The starting design is an antibody Fv against a bacterial MoaD/ThiS family protein. Its heavy chain sits on a target loop that presents alternating charges, while its light chain covers the short helix just before that loop. Every structure and outcome here is a prediction, and none rests on a binding measurement.

Target: MNDTVDQTVEVKVELFGRARIAADRREVTVVVPNRAGARDVAAALLESCPELEGLAVLEDGSGLLESYTLNLNGTTFIGESPVPIEPGDTLLLFSSQAGG

Starting design: VH: QVQLQQSDAELVKPGASVKISCKASGYTFTDYDMHWAKQKPEQGLEWIGYIDPKNGDTKYNEKFKGKATLTADKSSSTAYMQLNSLTSEDSAVYFCKRNFTRHWGQGTTLTVSS VL: DIQMTQSPASLSVSVGETVTITCRASENIEDLLAWYQQKQGKSPQLLVYAADILADGVPSRFSGSGSGTQYSLKINSLQSEDFGSYYCQHFDGDIWTFGGGTRLEIK

Structure prediction before any mutation:
Amino acid sequence: MNDTVDQTVEVKVELFGRARIAADRREVTVVVPNRAGARDVAAALLESCPELEGLAVLEDGSGLLESYTLNLNGTTFIGESPVPIEPGDTLLLFSSQAGG
Amino acid sequence: QVQLQQSDAELVKPGASVKISCKASGYTFTDYDMHWAKQKPEQGLEWIGYIDPKNGDTKYNEKFKGKATLTADKSSSTAYMQLNSLTSEDSAVYFCKRNFTRHWGQGTTLTVSS
Amino acid sequence: DIQMTQSPASLSVSVGETVTITCRASENIEDLLAWYQQKQGKSPQLLVYAADILADGVPSRFSGSGSGTQYSLKINSLQSEDFGSYYCQHFDGDIWTFGGGTRLEIK
Repeated sequence: MNDTVDQTVEVKVELFGRARIAADRREVTVVVPNRAGARDVAAALLESCPELEGLAVLEDGSGLLESYTLNLNGTTFIGESPVPIEPGDTLLLFSSQAGG
Repeated sequence: QVQLQQSDAELVKPGASVKISCKASGYTFTDYDMHWAKQKPEQGLEWIGYIDPKNGDTKYNEKFKGKATLTADKSSSTAYMQLNSLTSEDSAVYFCKRNFTRHWGQGTTLTVSS
Repeated sequence: DIQMTQSPASLSVSVGETVTITCRASENIEDLLAWYQQKQGKSPQLLVYAADILADGVPSRFSGSGSGTQYSLKINSLQSEDFGSYYCQHFDGDIWTFGGGTRLEIK
């Protein structure tokens, strides 16, 4: 494993519901640590899509709103504990409740 | 800045076809869907369909299947809508729109007259 | 098929008044609704998206609200430049459905 300054990875985040509308895109590409938790992804999303502030991402970029859920490759929920993120992975951002 | 520049107004005869263009600039054309809408006076807006310029995939409102054909040319960053078998009911202003909320073309007026 | 019913169809009001325009959806649309203003001869301009988020550059006298099947656009302290047509739109990622529109006229 290379531990250089570039310990980051580009990853696609697919957006659903209100987040998709606010970002005006089906998906965005963000740069996250190669071990990332929900807070890392939230910060990266806010940098790429300021429109998500106060909607899916907390205004200070410190995390997702409680009603939002982040999933790795459709199989694993991402919480506060960082998990490995690899090139080619896809993150899914959606509301954990109907109507978002 | 994002701009969608549509072709000029058209005056055509019933039964003809017309091809309206929407040239995009200020963004990566293949990253966004291009939607089309029709507006007749006093009838409001109707969605026609969209095209994904990346791969040419389309989706149409059922009312416009067979009437409208959407295409895109990646090399010129231009989306097209062809309307076939024109009748007076096709007289309207037609808009292109990038994705979901913010960016509209200026509209193209089509007049179908004998 | 989702239908959007917008009311009123037209409204005549004076500058300084408060106006409310409503859209009713035939089923729960989960706040996936936008509001547009359209001036005569121009393309629609976004006012509100995701039911209640004000678009950049839109004056704060505009606001959106609602949930489920019922949504509203409110204009406080109407200005002379606010007359025109207003439309709601539902978008679920693929299909767009527009309300019938509201023509707002200055009395």

Numbering is sequential along each chain, with no antibody scheme applied. In CDR-H3, heavy F100 lies against target R20, I21, D24 and R25. Heavy N99, F100 and T101 all hydrogen-bond to target D24, which also forms a salt bridge with heavy R98. Heavy Y32 rests on target R25, and heavy D33 pairs with target R26.

Light D31 and D52 form salt bridges with target R18, and light L32 and A50 also contact it. Light Y49 and F91 cover target I21, and light I53 meets target L55. Each design is compared with the parent, the best design up to that point.

## Design 1

The mutations are heavy F100->Y / T101->I. The phenylalanine lies across target R20, I21, D24 and R25, and the threonine makes a backbone hydrogen bond to target D24.

This design is more likely to bind, by the model, and becomes the parent. The tyrosine keeps the ring's contacts, while the isoleucine keeps the hydrogen bond and adds packing against target I21 and D24. Heavy R102 now engages target D24 and light D94 pairs with target R26, although heavy R98 loses its salt bridge. Extra nonpolar contact may help, but neither mutation can be credited alone.

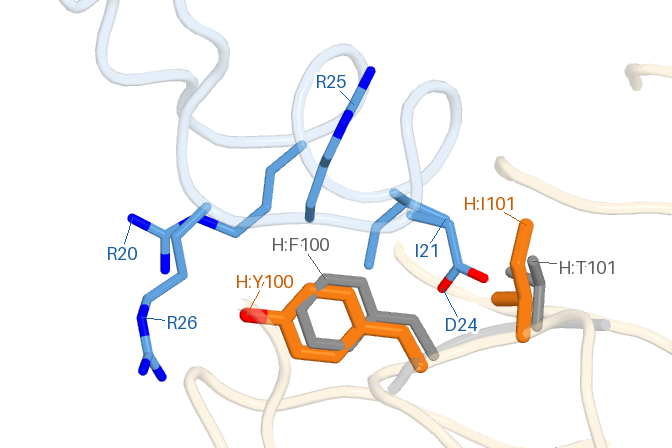
Heavy F100->Y / T101->I by target R20, I21 and D24 to R26, with old side chains gray, new ones orange and target residues blue. Only one of the repeated predictions is pictured each time, with dashes for its possible hydrogen bonds; some don't hold up in repeat predictions, and the text doesn't count them.

## Design 2

In light L32->E / I53->F, the leucine being replaced contacts target G17 and R18, and the isoleucine contacts target L55.

The model finds binding about as likely as before, so the parent stays. Light E32 touches only target G17 and does not pair with the nearby arginine, though light D31 does. Light F53 covers target G54 and L55. These small gains and losses may cancel.

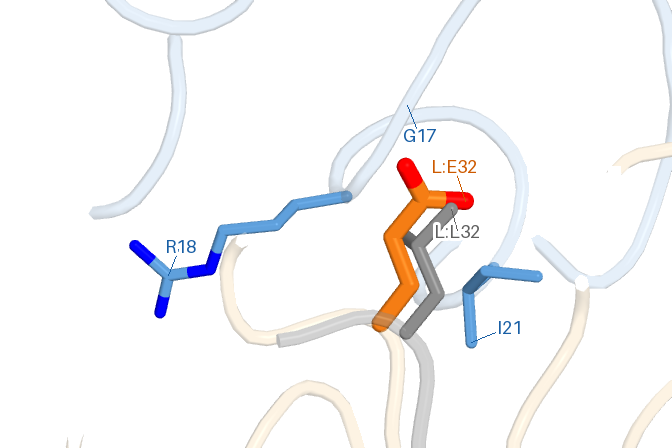
Light L32->E with target G17, R18 and I21.

## Design 3

Heavy R98->H / I101->L alters CDR-H3. The arginine only grazes target D24, while the isoleucine hydrogen-bonds to it through the backbone and lies against target I21 and D24.

By the model, the design is far less likely to bind, and no reliable pose emerges. The arginine may support the loop's shape, or leucine's different branching may fit poorly.

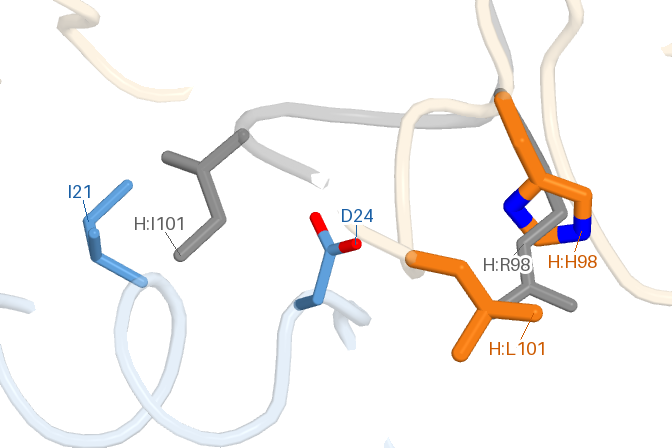
Heavy R98->H / I101->L overlaid on the parent's pose, near target I21 and D24.

## Design 4

Next comes heavy Y100->F / light D31->E. The tyrosine spans target R20, I21, D24 and R25, and the aspartate rests on target R18.

The predicted likelihood of binding hardly moves, and neither mutation is kept. Heavy F100 retains the backbone bond to target D24 and trades target I21 for R26. Light E31 merely brushes target R18 and the C-terminal glycines. The tyrosine's hydroxyl appears dispensable here.

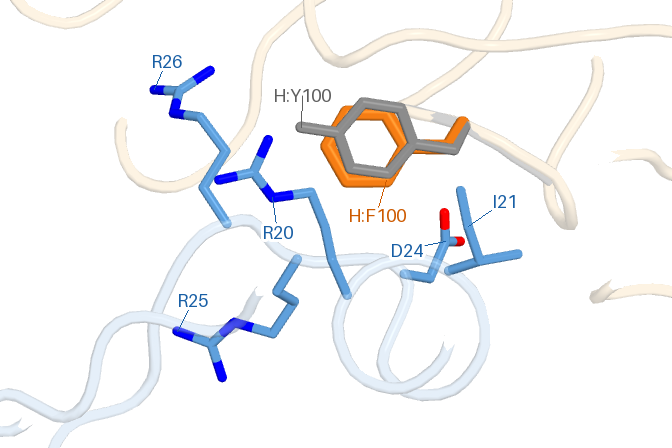
Heavy Y100->F among target R20, I21 and D24 to R26.

## Design 5

Light D52->K / I53->D replaces an aspartate paired with target R18 and an isoleucine resting on target L55.

The result is less likely to bind, by the model, and is dropped. Light K52 finds no lasting contact, while light D53 and D31 form salt bridges with target R18. Heavy Y100 loses target I21, and light A50 no longer packs against target R18. The new salt bridges apparently fail to offset the lost packing or the positive charge placed near the arginine.

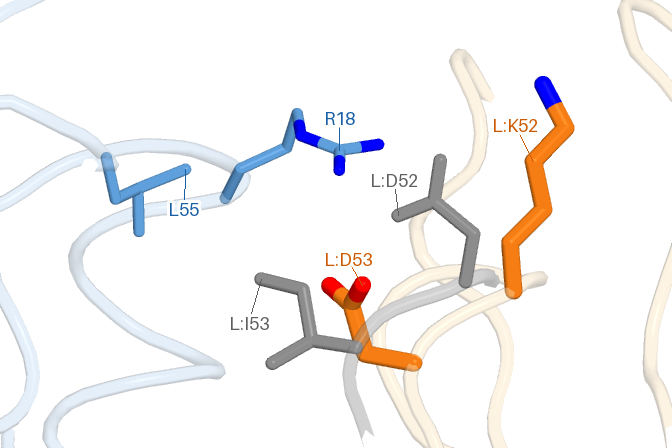
Light D52->K / I53->D with target R18 and L55.

## Design 6

The mutations are heavy Y32->S / R98->T. The tyrosine lies against target R25 and hydrogen-bonds to it, and the arginine has only a marginal contact with target D24.

Binding becomes much less likely in the model, which cannot place the antibody with confidence. Serine offers no ring for the target arginine to lie on. This is also another large drop involving heavy R98, which may matter more than its contacts suggest.

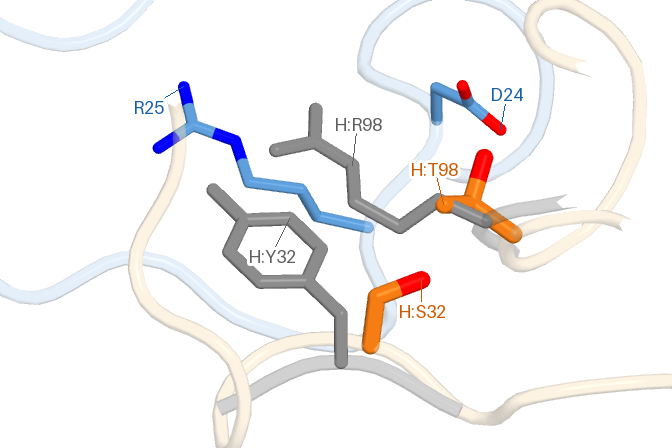
Heavy Y32->S / R98->T near target D24 and R25.

## Design 7

Heavy D52->Y / Y100->D changes an aspartate at the fringe of target R26 and the ring that spans target R20, I21, D24 and R25.

The model rates this design far less likely to bind and gives no dependable pose. An aspartate at heavy 100 would remove a broad packing surface and put negative charge beside target D24, making it the likelier cause.

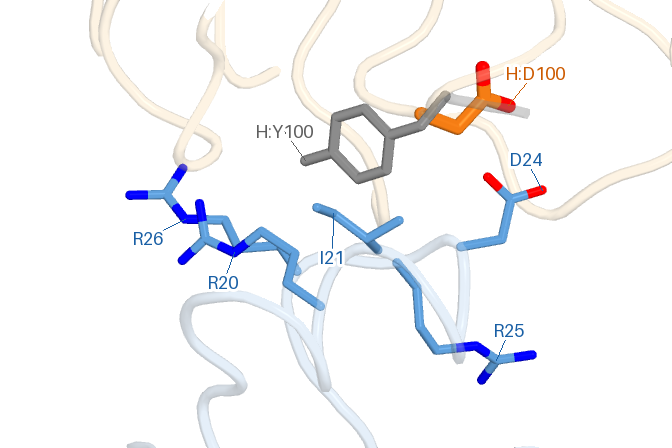
Heavy Y100->D amid target R20, I21 and D24 to R26.

## Design 8

In heavy Y100->H / light I53->Y, the outgoing tyrosine contacts target R20, I21, D24 and R25, and the isoleucine contacts target L55.

The predicted chance of binding falls sharply, and the pose is uncertain. Since light 53 accepts a ring in design 2, suspicion falls on the histidine, which is smaller and more polar than phenylalanine or tyrosine.

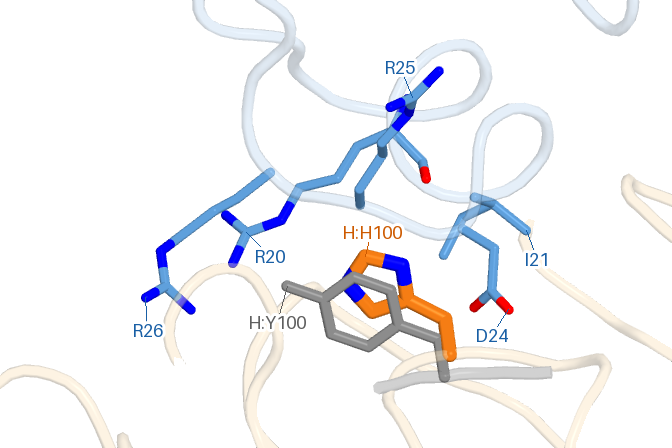
Heavy Y100->H with target R20, I21 and D24 to R26.

## Design 9

The pair here is heavy N99->G / light I53->L. The asparagine lies against target D24 and hydrogen-bonds to its backbone, and the isoleucine rests on target L55.

By the model, this design is more likely to bind, and it takes over as the parent. Both new residues touch the target only lightly, and heavy R102 and light A50 lose backbone hydrogen bonds. However, heavy D31 now pairs with target R25, heavy K54 pairs with target E27, and heavy Y32 reaches target D24. Glycine may let the heavy chain settle closer to the charged loop, though its effect is not isolated.

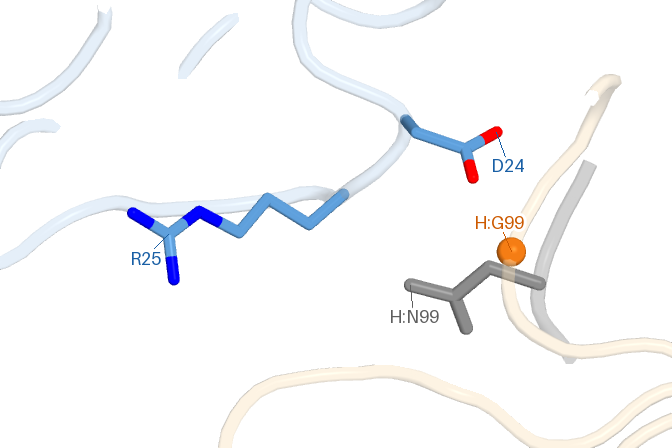
Heavy N99->G beside target D24 and R25.

## Design 10

Light E30->R / L53->Y replaces a glutamate that skims target R18 and a leucine that skims target R18 and L55.

The design is about as likely to bind as the parent, by the model, and is not adopted. Light R30 has no stable contact, while light Y53 packs against target R18 and L55. This edge of the interface seems tolerant, with no clear reward for a larger side chain.

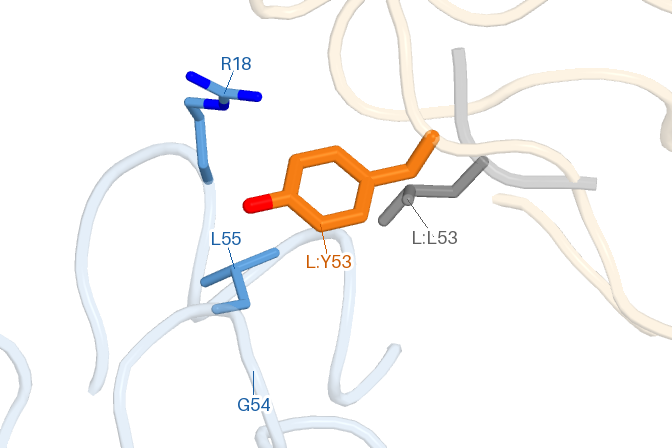
Light L53->Y with target R18, G54 and L55.

## Design 11

The mutations are light D52->A / I95->P. The aspartate forms a salt bridge with target R18, and the isoleucine, in CDR-L3, has no consistent target contact.

Binding is more likely, by the model, so this becomes the parent. Neither new residue holds a contact with the target, but heavy D31 adds packing on target R25 and heavy R102 regains its backbone bond to target D24. The contacts do not readily explain the gain, though proline might stiffen CDR-L3. The lost salt bridge appears expendable, so its loss alone probably does not explain design 5.

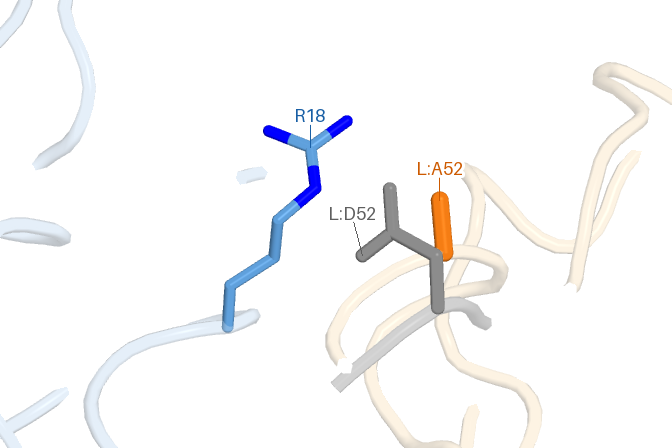
Light D52->A near target R18.

## Design 12

Heavy Y50->S / D52->Y alters CDR-H2, where the tyrosine just reaches target R26 and the aspartate now forms a salt bridge with it.

The model sees little difference in the likelihood of binding, and the parent stands. Heavy S50 loses contact, while heavy Y52 lies on target R26 and hydrogen-bonds to target E27. Heavy R102 loses its backbone bond to target D24. A ring can apparently stand in for the salt bridge, which further implicates heavy D100 in design 7.

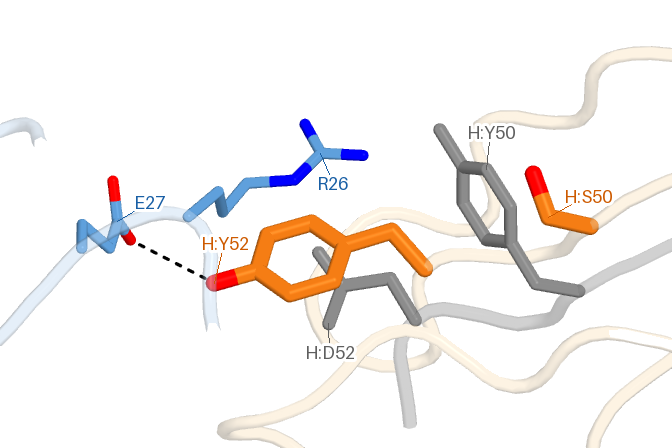
Heavy Y50->S / D52->Y by target R26 and E27.

## Design 13

In heavy D33->N / I101->R, the aspartate pairs with target R26, and the isoleucine contacts target I21 and makes a backbone bond to target D24.

This design is far less likely to bind, by the model, with no trustworthy pose. Asparagine removes the charge that complements target R26, and arginine brings a long, charged side chain to nonpolar target I21. Either could be responsible.

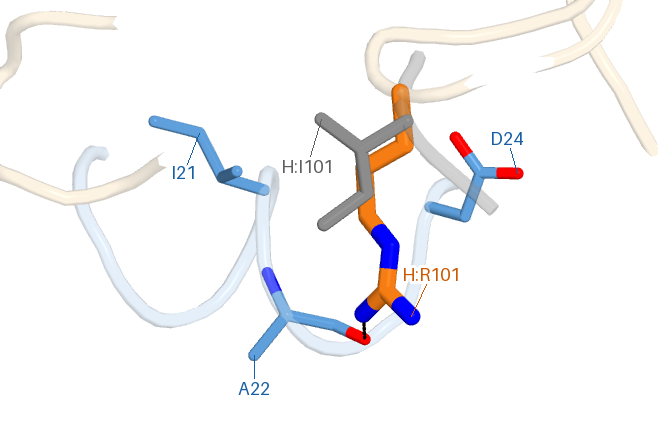
Heavy I101->R near target I21, A22 and D24.

## Design 14

Heavy I101->T / light E30->L restores the starting threonine in place of the isoleucine on target I21, and replaces a glutamate that grazes target A98.

The modelled likelihood of binding is essentially unchanged, so the parent remains. Heavy T101 keeps the backbone bond to target D24 but loses target I21, heavy R102 loses its own bond to target D24, and light L30 makes no lasting contact. Threonine and isoleucine both branch at the beta carbon, and that shape may matter more than the extra packing.

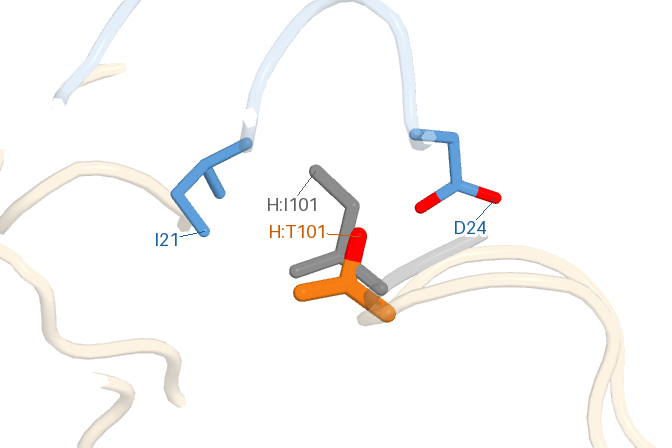
Heavy I101->T with target I21 and D24.

## Design 15

The mutations are heavy D31->F / G99->K. The aspartate lies against target R25 in a salt bridge, and the glycine sits just within reach of target D24.

The model makes binding far less likely and settles on no convincing pose. Phenylalanine gives up the charge pairing. Lysine could in principle pair with target D24, but may lack room here.

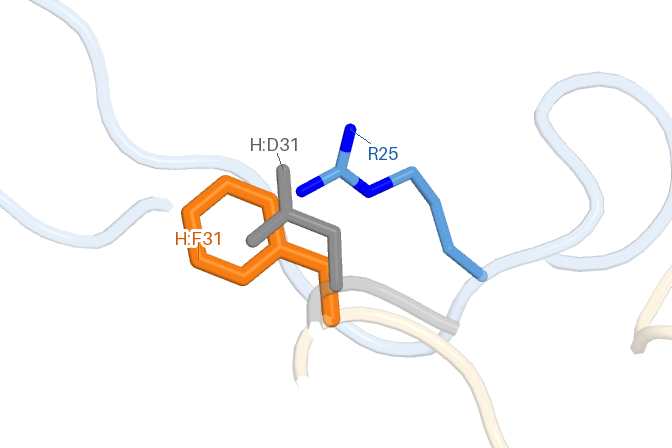
Heavy D31->F overlaid on the parent's pose, beside target R25.

## Design 16

Heavy G99->N / Y100->F returns both positions to their starting residues. The glycine grazes target D24, and the tyrosine covers target R20, I21, D24 and R25.

The design is less likely to bind, by the model, and is set aside. Heavy N99 recovers its hydrogen bond to target D24, and heavy F100 keeps the ring's contacts and adds target R26. Yet heavy D31 loses target R25, and heavy Y32 loses target D24. As phenylalanine is tolerated in design 4, the asparagine is probably holding CDR-H1 away.

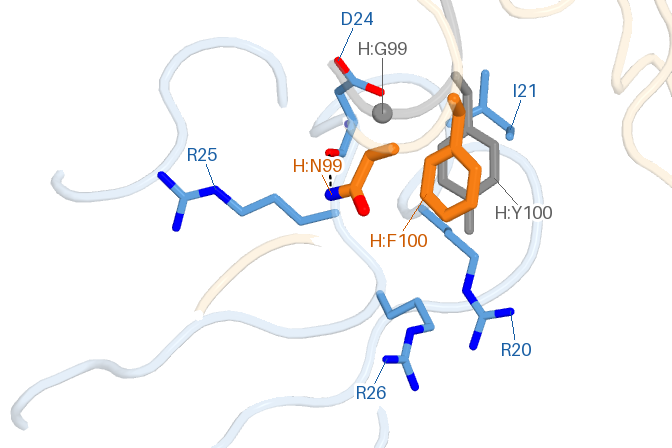
Heavy G99->N / Y100->F among target R20, I21 and D24 to R26.

## Design 17

Heavy Y100->K / I101->F replaces the ring spanning target R20, I21, D24 and R25 and the isoleucine on target I21. Both old residues make backbone bonds to target D24.

By the model, binding is much less likely, and the pose is unresolved. Lysine would put positive charge between target R20 and R25, and phenylalanine may be too bulky for heavy 101.

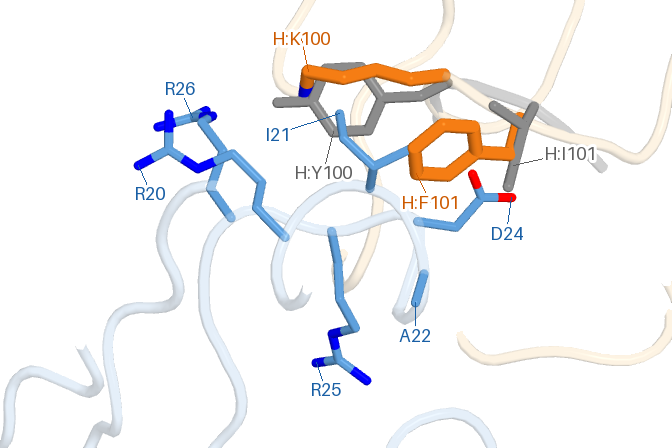
Heavy Y100->K / I101->F overlaid on the parent's pose, by target R20 to A22 and D24 to R26.

## Design 18

In heavy G99->T / Y100->F, the glycine lightly touches target D24, and the tyrosine lies across target R20, I21, D24 and R25.

The design is far less likely to bind, by the model, and has no reliable pose. It differs from design 16 only at heavy 99, so threonine there fares worse than asparagine. Its branched side chain may crowd the target or distort the loop.

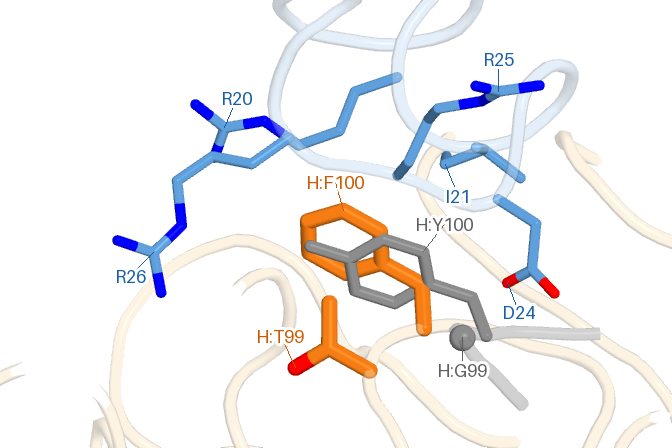
Heavy G99->T / Y100->F with target R20, I21 and D24 to R26.

## What the target favors

The best design overall is design 11, which carries heavy N99->G / F100->Y / T101->I and light D52->A / I53->L / I95->P. It is far more likely to bind than the starting design, by the model, although its predicted interface is only moderately confident.

Final design: VH: QVQLQQSDAELVKPGASVKISCKASGYTFTDYDMHWAKQKPEQGLEWIGYIDPKNGDTKYNEKFKGKATLTADKSSSTAYMQLNSLTSEDSAVYFCKRGYIRHWGQGTTLTVSS VL: DIQMTQSPASLSVSVGETVTITCRASENIEDLLAWYQQKQGKSPQLLVYAAALLADGVPSRFSGSGSGTQYSLKINSLQSEDFGSYYCQHFDGDPWTFGGGTRLEIK

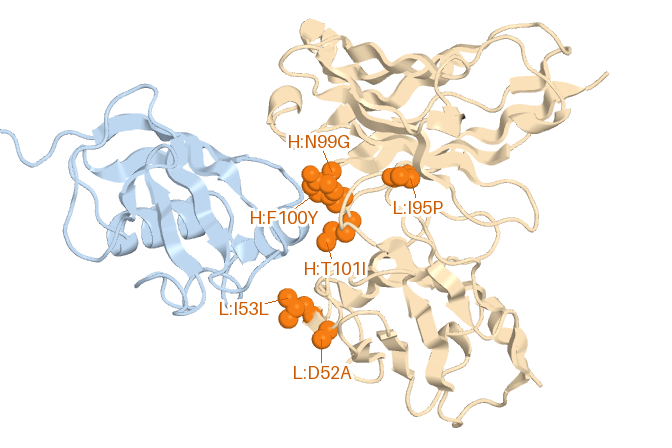
The whole final complex, with the target pale blue, the binder pale orange and side chains that differ from the start as orange spheres.

The predictions favor a CDR-H3 that fits closely against target I21 and D24, with backbone hydrogen bonds to D24 from heavy 100 to 102. They prefer glycine at heavy 99, tyrosine or phenylalanine at heavy 100, and isoleucine or threonine at heavy 101. Around this core they favor matching charges: heavy D31 with target R25, heavy D33 with target R26, and heavy K54 with target E27. Heavy Y32 supplies a ring against target R25, and heavy 52 can meet target R26 with aspartate or tyrosine.

The light chain mainly provides packing, with light L32 and A50 on target R18, light F91 on target I21, light Y49 on target A22, and a nonpolar or aromatic residue at light 53 on target L55. A salt bridge to target R18 appears unnecessary.

The predictions argue against larger residues at heavy 99, histidine or charged residues at heavy 100, leucine, arginine or phenylalanine at heavy 101, and the light K52 / D53 combination. Heavy D31, Y32, D33 and R98 are safest left alone. Most of these cautions come from paired mutations, so the blame on any single residue remains an inference.